Fitting a minibinder to a MarR-family regulator: an annotated walk-through

The target is a MarR-family transcriptional regulator from Peptostreptococcaceae, and the binder is an 85-residue minibinder. Every structure and outcome below is computed rather than measured, so treat the effects as likely but unverified predictions.

Target sequence: MNRKDLLQKILVFKRNLSFTYYKFLSTPHEYYPGEKMHMREVHVITEIGEGGLDNISELSERLNITKGAVSQYLKKLEKKGFIERVQESEDKRQYSVRLTEKGKELDKIHTKYDEEQYAKACPFFNEFTEEELELICRFEARFAEFGEEMLKYEKDENSDWGKNYI

Starting binder: SLTIFQQMILANFLADAEAYADDDDDFSDDEIFEELFRQYFGGVDDDDDDDDDEDAKYPFFSKKQRKELYPEFKKYFKKQRKELQ

In silico complex, binder last:
Amino acid sequence: MNRKDLLQKILVFKRNLSFTYYKFLSTPHEYYPGEKMHMREVHVITEIGEGGLDNISELSERLNITKGAVSQYLKKLEKKGFIERVQESEDKRQYSVRLTEKGKELDKIHTKYDEEQYAKACPFFNEFTEEELELICRFEARFAEFGEEMLKYEKDENSDWGKNYI
Amino acid sequence: SLTIFQQMILANFLADAEAYADDDDDFSDDEIFEELFRQYFGGVDDDDDDDDDEDAKYPFFSKKQRKELYPEFKKYFKKQRKELQ
Repeated sequence: MNRKDLLQKILVFKRNLSFTYYKFLSTPHEYYPGEKMHMREVHVITEIGEGGLDNISELSERLNITKGAVSQYLKKLEKKGFIERVQESEDKRQYSVRLTEKGKELDKIHTKYDEEQYAKACPFFNEFTEEELELICRFEARFAEFGEEMLKYEKDENSDWGKNYI
Repeated sequence: SLTIFQQMILANFLADAEAYADDDDDFSDDEIFEELFRQYFGGVDDDDDDDDDEDAKYPFFSKKQRKELYPEFKKYFKKQRKELQ
């Protein structure tokens, strides 16, 4: 299998994982007692964290989620009592949020849950050495850079780049 | 049809659309889609002076490409909204 075939295979794997992850995010669970929540609501909570004071733009950038989607999650979290709004300007769209005591509790619950899940994942990858995992980390970082370059080529309408369909 | 890279973007787009799953009556499906598409790619209008293009998540798609993406993304978005009912 040549380099082109291997890289195309990697792209297919990443596309499939993107949809698997999307389906995973679409399933609400009881992440806090008595509250059915989506995982991204919980991710907003953990991203703010104890002592944090964040606006929509900061959360959008750090979570890689659109501002509109972040706004919707914040409305749901405020309604459920996990966050509180801090008005920073007369523009009602420009506010910051911080965790309530209920939100801090959820942050702590989820942080512990995440640690337990990572511990369960480690044996799944036991066939890889630390050196091999470090190589994979370098590849993923390089792949992220490639993704940013690929977006630049999409803008070039005279480029044949992006016509490699699988 | 979408390239593989565009399909990865679509998965992320649909994931962001989930934020609106429990939206009461604040936004229609068309309003949600238009806002998300604008946040992802910018506008598809012939108006070249759309100021929110520089804030788009993927600002590098040409107008022609955005016009091609629009119906594909809308198709999958409508399918998602139907499944959430």

In the starting model, the binder's helix 1 does most of the work. Near its beginning, I4, F5, M8, L10, A11 and L14 lay a largely greasy face along target residues such as L11, F19, Y22 and M150. Further along, D16 forms a salt bridge with target R40, while A19 and Y20 sit against the target helix containing G68, A69 and Q72. Binder helix 2 reaches T66 through Q39 and Y40. The loop around K57 to F61 touches N64, L151, E154 and K155, and helix 4 adds Q65 and Q80. This design is the first reference; a mutant replaces it only when predicted to bind better.

1. The first mutant, D26E/P59E, changes two binder loop residues. D26 lies near target K75 with little real contact, and P59 has no steady partner. Relative to the reference, D26E/P59E is predicted to bind about the same, so the reference stays. E26 now forms a salt bridge with K75, while E59 still touches nothing steadily. A plausible reading is that a charge pair at this position adds little.

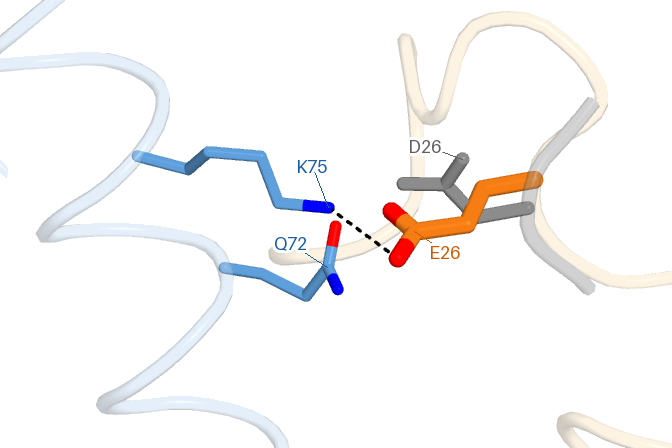
Close-up of the D26E mutation, with the old side chain in gray, the new one in orange, and target residues Q72 and K75 in blue. These views use one predicted model apiece and draw its polar contacts as dashes; the discussion ignores those that don't recur across predictions.

2. F5H/Y20K alters helix 1 at two places. F5 packs on target G147, M150 and L151; Y20 packs on G68 and Q72, and its side chain hydrogen-bonds to the backbone of G68. The mutant is predicted to weaken affinity for the target severely, and it is dropped. The model settles on no reliable placement for H5 or K20, so there are no new contacts to interpret. One inference is that histidine, smaller and more polar than phenylalanine, suits the greasy patch around M150 poorly; the share due to Y20K is unknown.

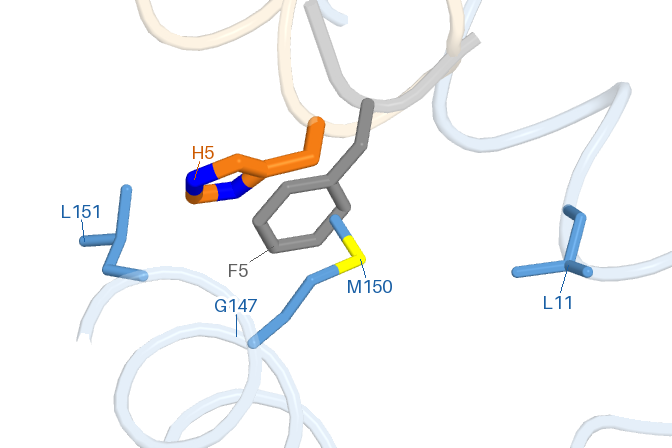
Close-up of the F5H mutation, with target residues L11, G147, M150 and L151.

3. A19N/Q39V touches helices 1 and 2. A19 packs on target A69, Q72 and Y73, and its backbone hydrogen-bonds to K76. Q39 packs on T66, and its side chain hydrogen-bonds to the backbone of K67 and G68. Modelled in complex with the target, the mutant is seemingly a far weaker binder, and the reference is kept. Neither new residue is placed with confidence. Valine cannot make glutamine's side-chain hydrogen bonds, which may contribute, but the two mutations are not separated.

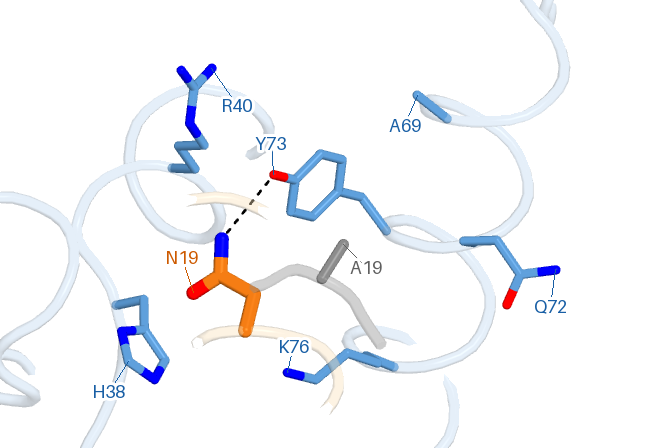
Close-up of the A19N mutation, with target residues H38, R40, A69, Q72, Y73 and K76.

4. A21L/L36Y works on two residues at the margin. A21, in a loop, only grazes target K76, and L36, on helix 2, only grazes T66. Taken together, these mutations are predicted to make the binder much weaker than the reference, which stays in place. Y36 now packs on A69, and L21 finds no steady partner. Meanwhile, D16 loses its packing on A69, A19 loses Q72, and Y20 loses its hydrogen bond to the backbone of G68. Perhaps the larger side chains disturb helix 1's fit, though which one matters more is unclear.

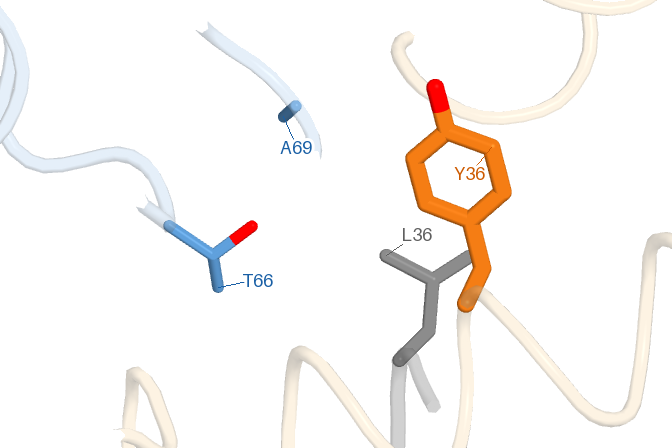
Close-up of the L36Y mutation, with target residues T66 and A69.

5. Y40F/F60E pairs a helix 2 residue with a loop residue. Y40 packs on target T66; F60 packs on L151, K152 and K155. Relative to the reference, Y40F/F60E is predicted to bind better, so it becomes the new reference. F40 keeps the T66 contact. E60 keeps L151 and gains a backbone-to-backbone hydrogen bond with K155. Elsewhere, Q6 now hydrogen-bonds to E154, and D25 forms a salt bridge with K75. A negative charge near K152 and K155 is a reasonable explanation, but Y40F may contribute too.

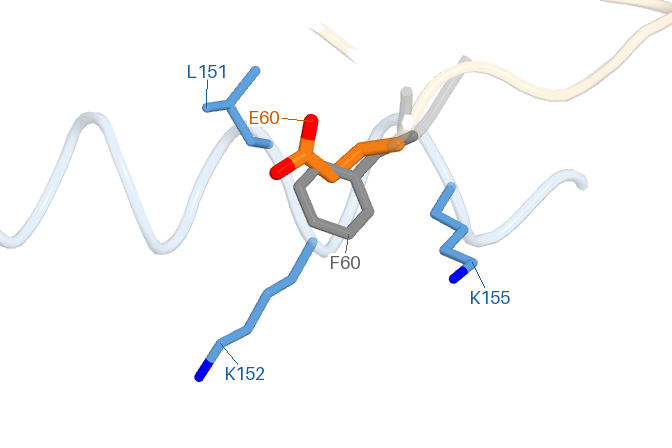
Close-up of the F60E mutation, with target residues L151, K152 and K155.

6. F5Y/Q7F returns to the start of helix 1. In the current reference, F5 packs on target L11, F143, F146 and M150, while Q7 packs on R15 and hydrogen-bonds to it. The prediction is weakened affinity for the target, and the mutant is not carried forward. Y5 now touches only M150 and L151, and F7 packs on R15 and F19. The likely cost is polarity in the wrong places: a hydroxyl added among greasy residues at 5, a hydrogen bond lost at 7.

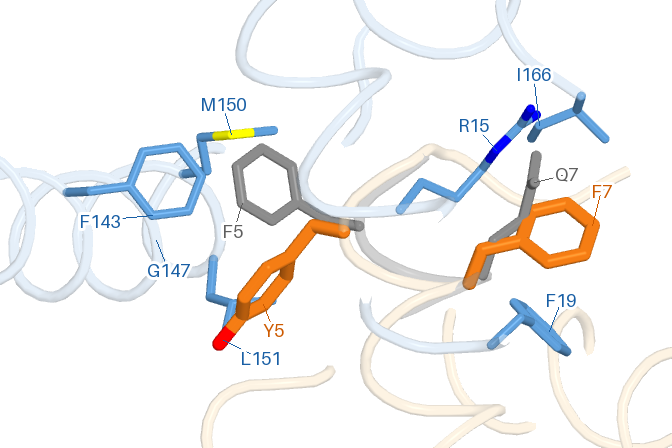
Close-up of the F5Y and Q7F mutations, with target residues R15, F19, F143, G147, M150, L151 and I166.

7. Q7Y/Q39Y puts tyrosine at two glutamine positions. Q7 packs on target R15 and hydrogen-bonds to it, and Q39 packs on T66 while hydrogen-bonding to the backbone of K67 and G68. Modelled with the target, this mutant is seemingly a much weaker binder, and the reference holds. Y7 packs on R15 and F19 without the hydrogen bond. Y39 shifts to I65 and T66, bonding to the backbone of I65. A fair inference is that the new aromatic packing does not repay the lost polar contacts.

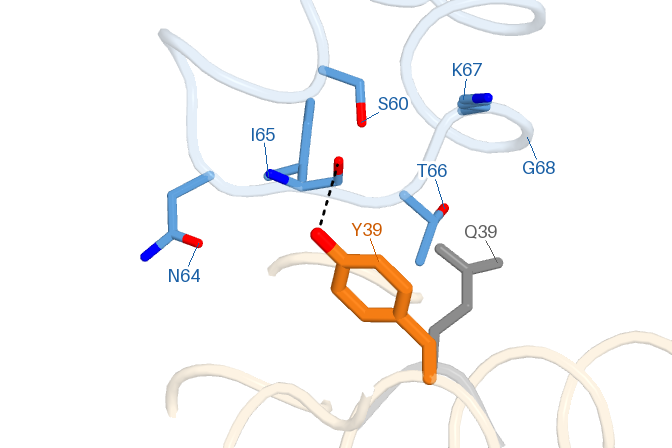
Close-up of the Q39Y mutation, with target residues S60, N64, I65, T66, K67 and G68.

8. D16Y/D26W replaces two acids. D16 forms a salt bridge with target R40, packs on I65, T66 and A69, and hydrogen-bonds to T66; D26 has no steady contact. Taken as a pair, these mutations are predicted to leave the binder weaker than the reference, so they are set aside. Y16 packs on R40, I65, T66 and A69 and still bonds to the backbone of T66, while W26 touches nothing steadily. The missing negative charge opposite R40 is the likeliest cause.

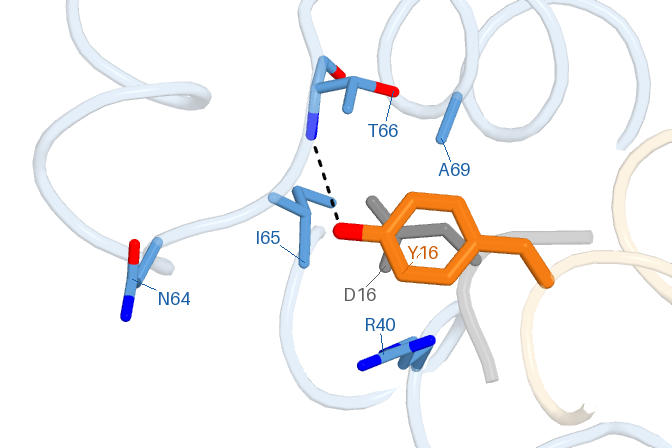
Close-up of the D16Y mutation, with target residues R40, N64, I65, T66 and A69.

9. Q6S/D16M changes two helix 1 residues. Q6 hydrogen-bonds to target E154, and D16 makes the R40 salt bridge and T66 contacts just described. Relative to the reference, Q6S/D16M is predicted to bind far worse, and the reference is unchanged. S6 reaches no steady partner. M16 packs on I65, T66 and A69 but can neither pair with R40 nor hydrogen-bond to T66. Losing that charge probably hurts, although Q6S may share the blame.

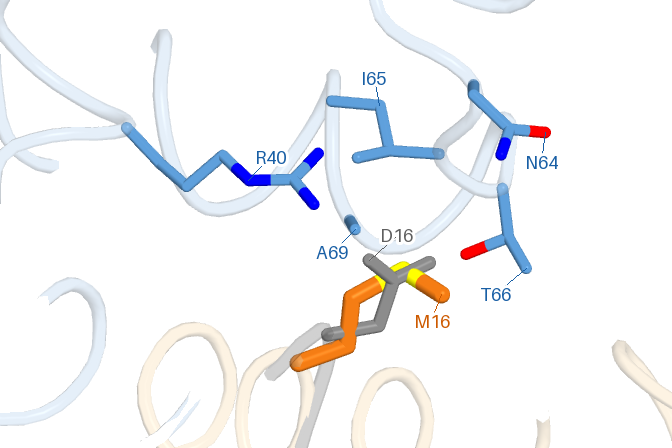
Close-up of the D16M mutation, with target residues R40, N64, I65, T66 and A69.

10. K57Y/S62E alters two loop residues. K57 packs on target N64 and hydrogen-bonds to its backbone; S62 packs on E157 and hydrogen-bonds to it. The mutant is predicted to lose affinity for the target, and it is not adopted. Y57 actually gains contacts, packing on N64, I65 and T66 and bonding to the backbone of I65 and T66, so its contacts do not explain the result. E62 moves to K155. Repulsion between the new acid and E157 is possible, but unproven.

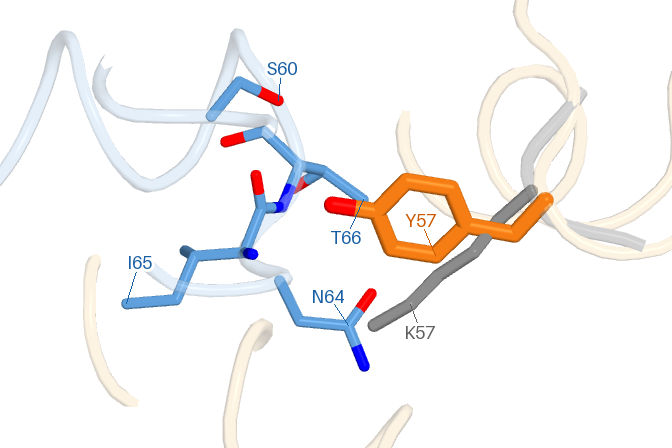
Close-up of the K57Y mutation, with target residues S60, N64, I65 and T66.

11. D23S/Q80K joins a loop residue to one on helix 4. D23 forms a salt bridge with target K75, and Q80 hydrogen-bonds to Y22. Modelled in complex, the mutant is seemingly little different as a binder, so the reference remains. S23 hydrogen-bonds to Q72 instead, and K80 keeps its bond to Y22 while also packing on it. Each site still has a polar contact, which may be why little changes.

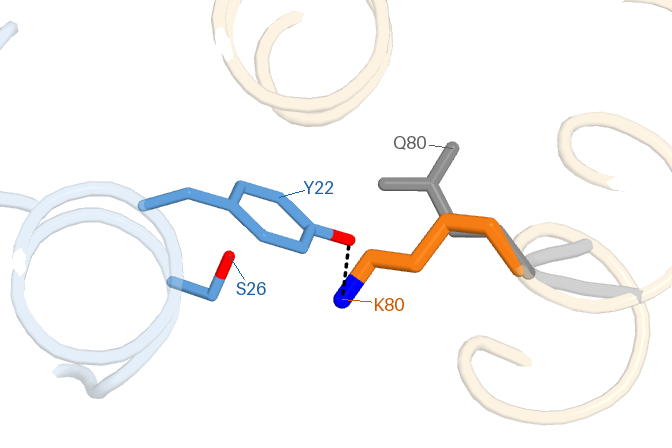
Close-up of the Q80K mutation, with target residues Y22 and S26.

12. E18D/E68P pairs a helix 1 residue with one on helix 4. E18 packs on target S26, and E68 has no steady contact. Taken together, these mutations are predicted to leave binding about as tight as the reference's, and the reference stays. D18 still packs on S26, and P68 still touches nothing steadily. Aspartate keeps the negative charge on a shorter side chain, consistent with the small effect.

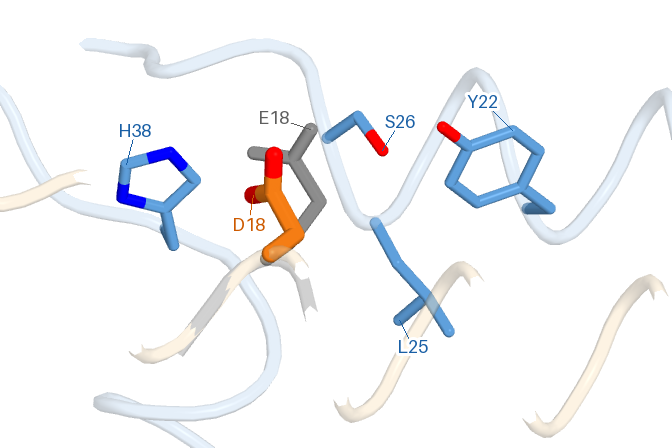
Close-up of the E18D mutation, with target residues Y22, L25, S26 and H38.

13. D16L/F27Q combines helix 1 with the loop after it. D16 holds target R40 and T66 as before, while F27 only brushes Q72. Relative to the reference, D16L/F27Q is predicted to bind far worse, and it is discarded. L16 packs on I65 and A69 but has no polar link to R40 or T66, and Q27 has no steady contact. An uncharged side chain facing R40 is the probable problem.

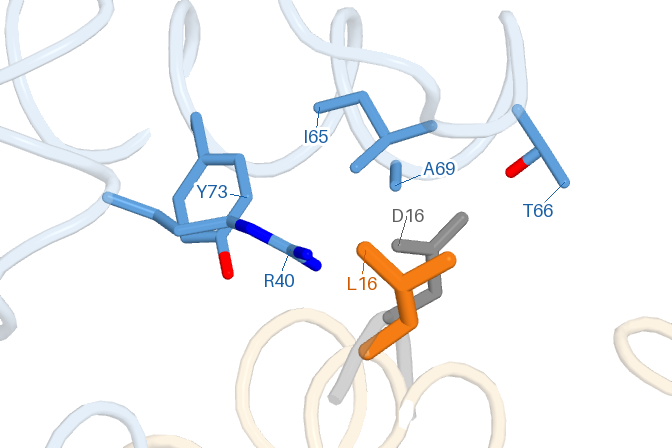
Close-up of the D16L mutation, with target residues R40, I65, T66, A69 and Y73.

14. F27Y/Q65K changes the same loop position and one on helix 4. F27 brushes target Q72; Q65 packs on E154 and hydrogen-bonds to both its side chain and backbone. The prediction is improved affinity for the target, so this mutant becomes the reference. Y27 still only brushes Q72. K65 forms a salt bridge with E154 and hydrogen-bonds to the backbone of Y153. A positive charge beside an acidic stretch is a sensible reason, though a contribution from F27Y cannot be ruled out.

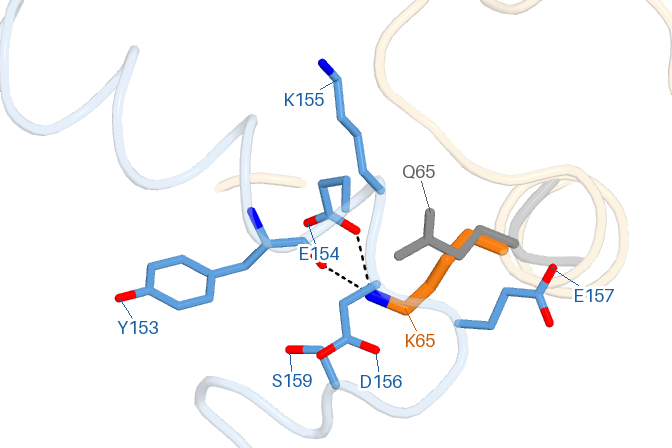
Close-up of the Q65K mutation, with target residues Y153, E154, K155, D156, E157 and S159.

15. S1G/L84N changes residues near the two ends of the chain. S1 lies close to target K163 with little contact, and L84 has no steady partner. Modelled with the target, the mutant is seemingly about equal as a binder, and the reference is retained. G1 merely grazes I166, and N84 touches nothing steadily. Positions with so little contact probably have little to lose.

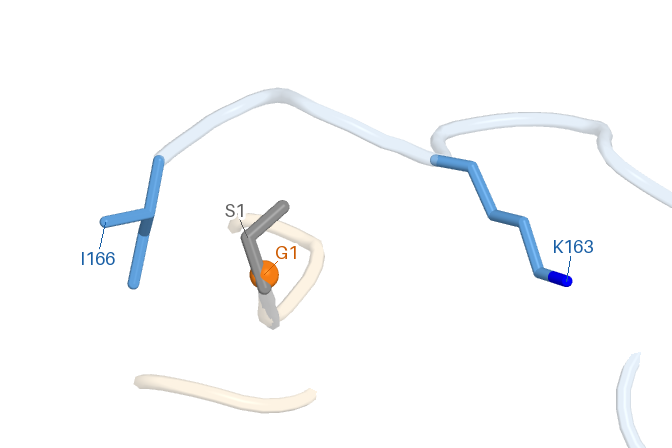
Close-up of the S1G mutation, with target residues K163 and I166.

The best design overall is therefore the starting binder with Y40F, F60E, F27Y and Q65K, which is predicted to bind better than the start.

Final binder: SLTIFQQMILANFLADAEAYADDDDDYSDDEIFEELFRQFFGGVDDDDDDDDDEDAKYPEFSKKKRKELYPEFKKYFKKQRKELQ

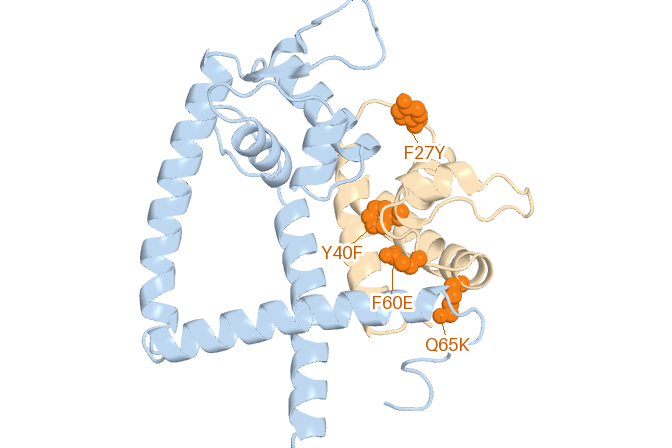
The whole final complex, with the target in pale blue, the binder in pale orange, and the side chains that differ from the start as orange spheres.

What does this target want from a binder? The predictions favor a helix with a greasy face at its start, set against L11, F19, Y22 and M150. Position 5 appears to prefer phenylalanine: histidine and tyrosine both accompany predicted losses, though each came with another mutation. Position 16 calls for an acid opposite R40. Tyrosine, methionine and leucine are all predicted to fare worse there, always alongside a second change, and packing alone does not seem to compensate.

Polar side chains seem to suit positions 7 and 39, facing R15 and the backbone of K67 and G68. Aromatic replacements at both, and valine at 39, appear only in mutants predicted to be weaker. Position 19 probably needs to stay small, on thinner evidence.

Around the target's 150s, charge matching looks useful: an acid at 60 near K155, and a lysine at 65 beside E154. Both arrived with partner mutations, so their individual value remains uncertain. Some other positions look more forgiving, as D26E, E18D and Q80K suggest. Above all, the predictions favor keeping a well-placed polar or charged contact over trading it for extra bulk.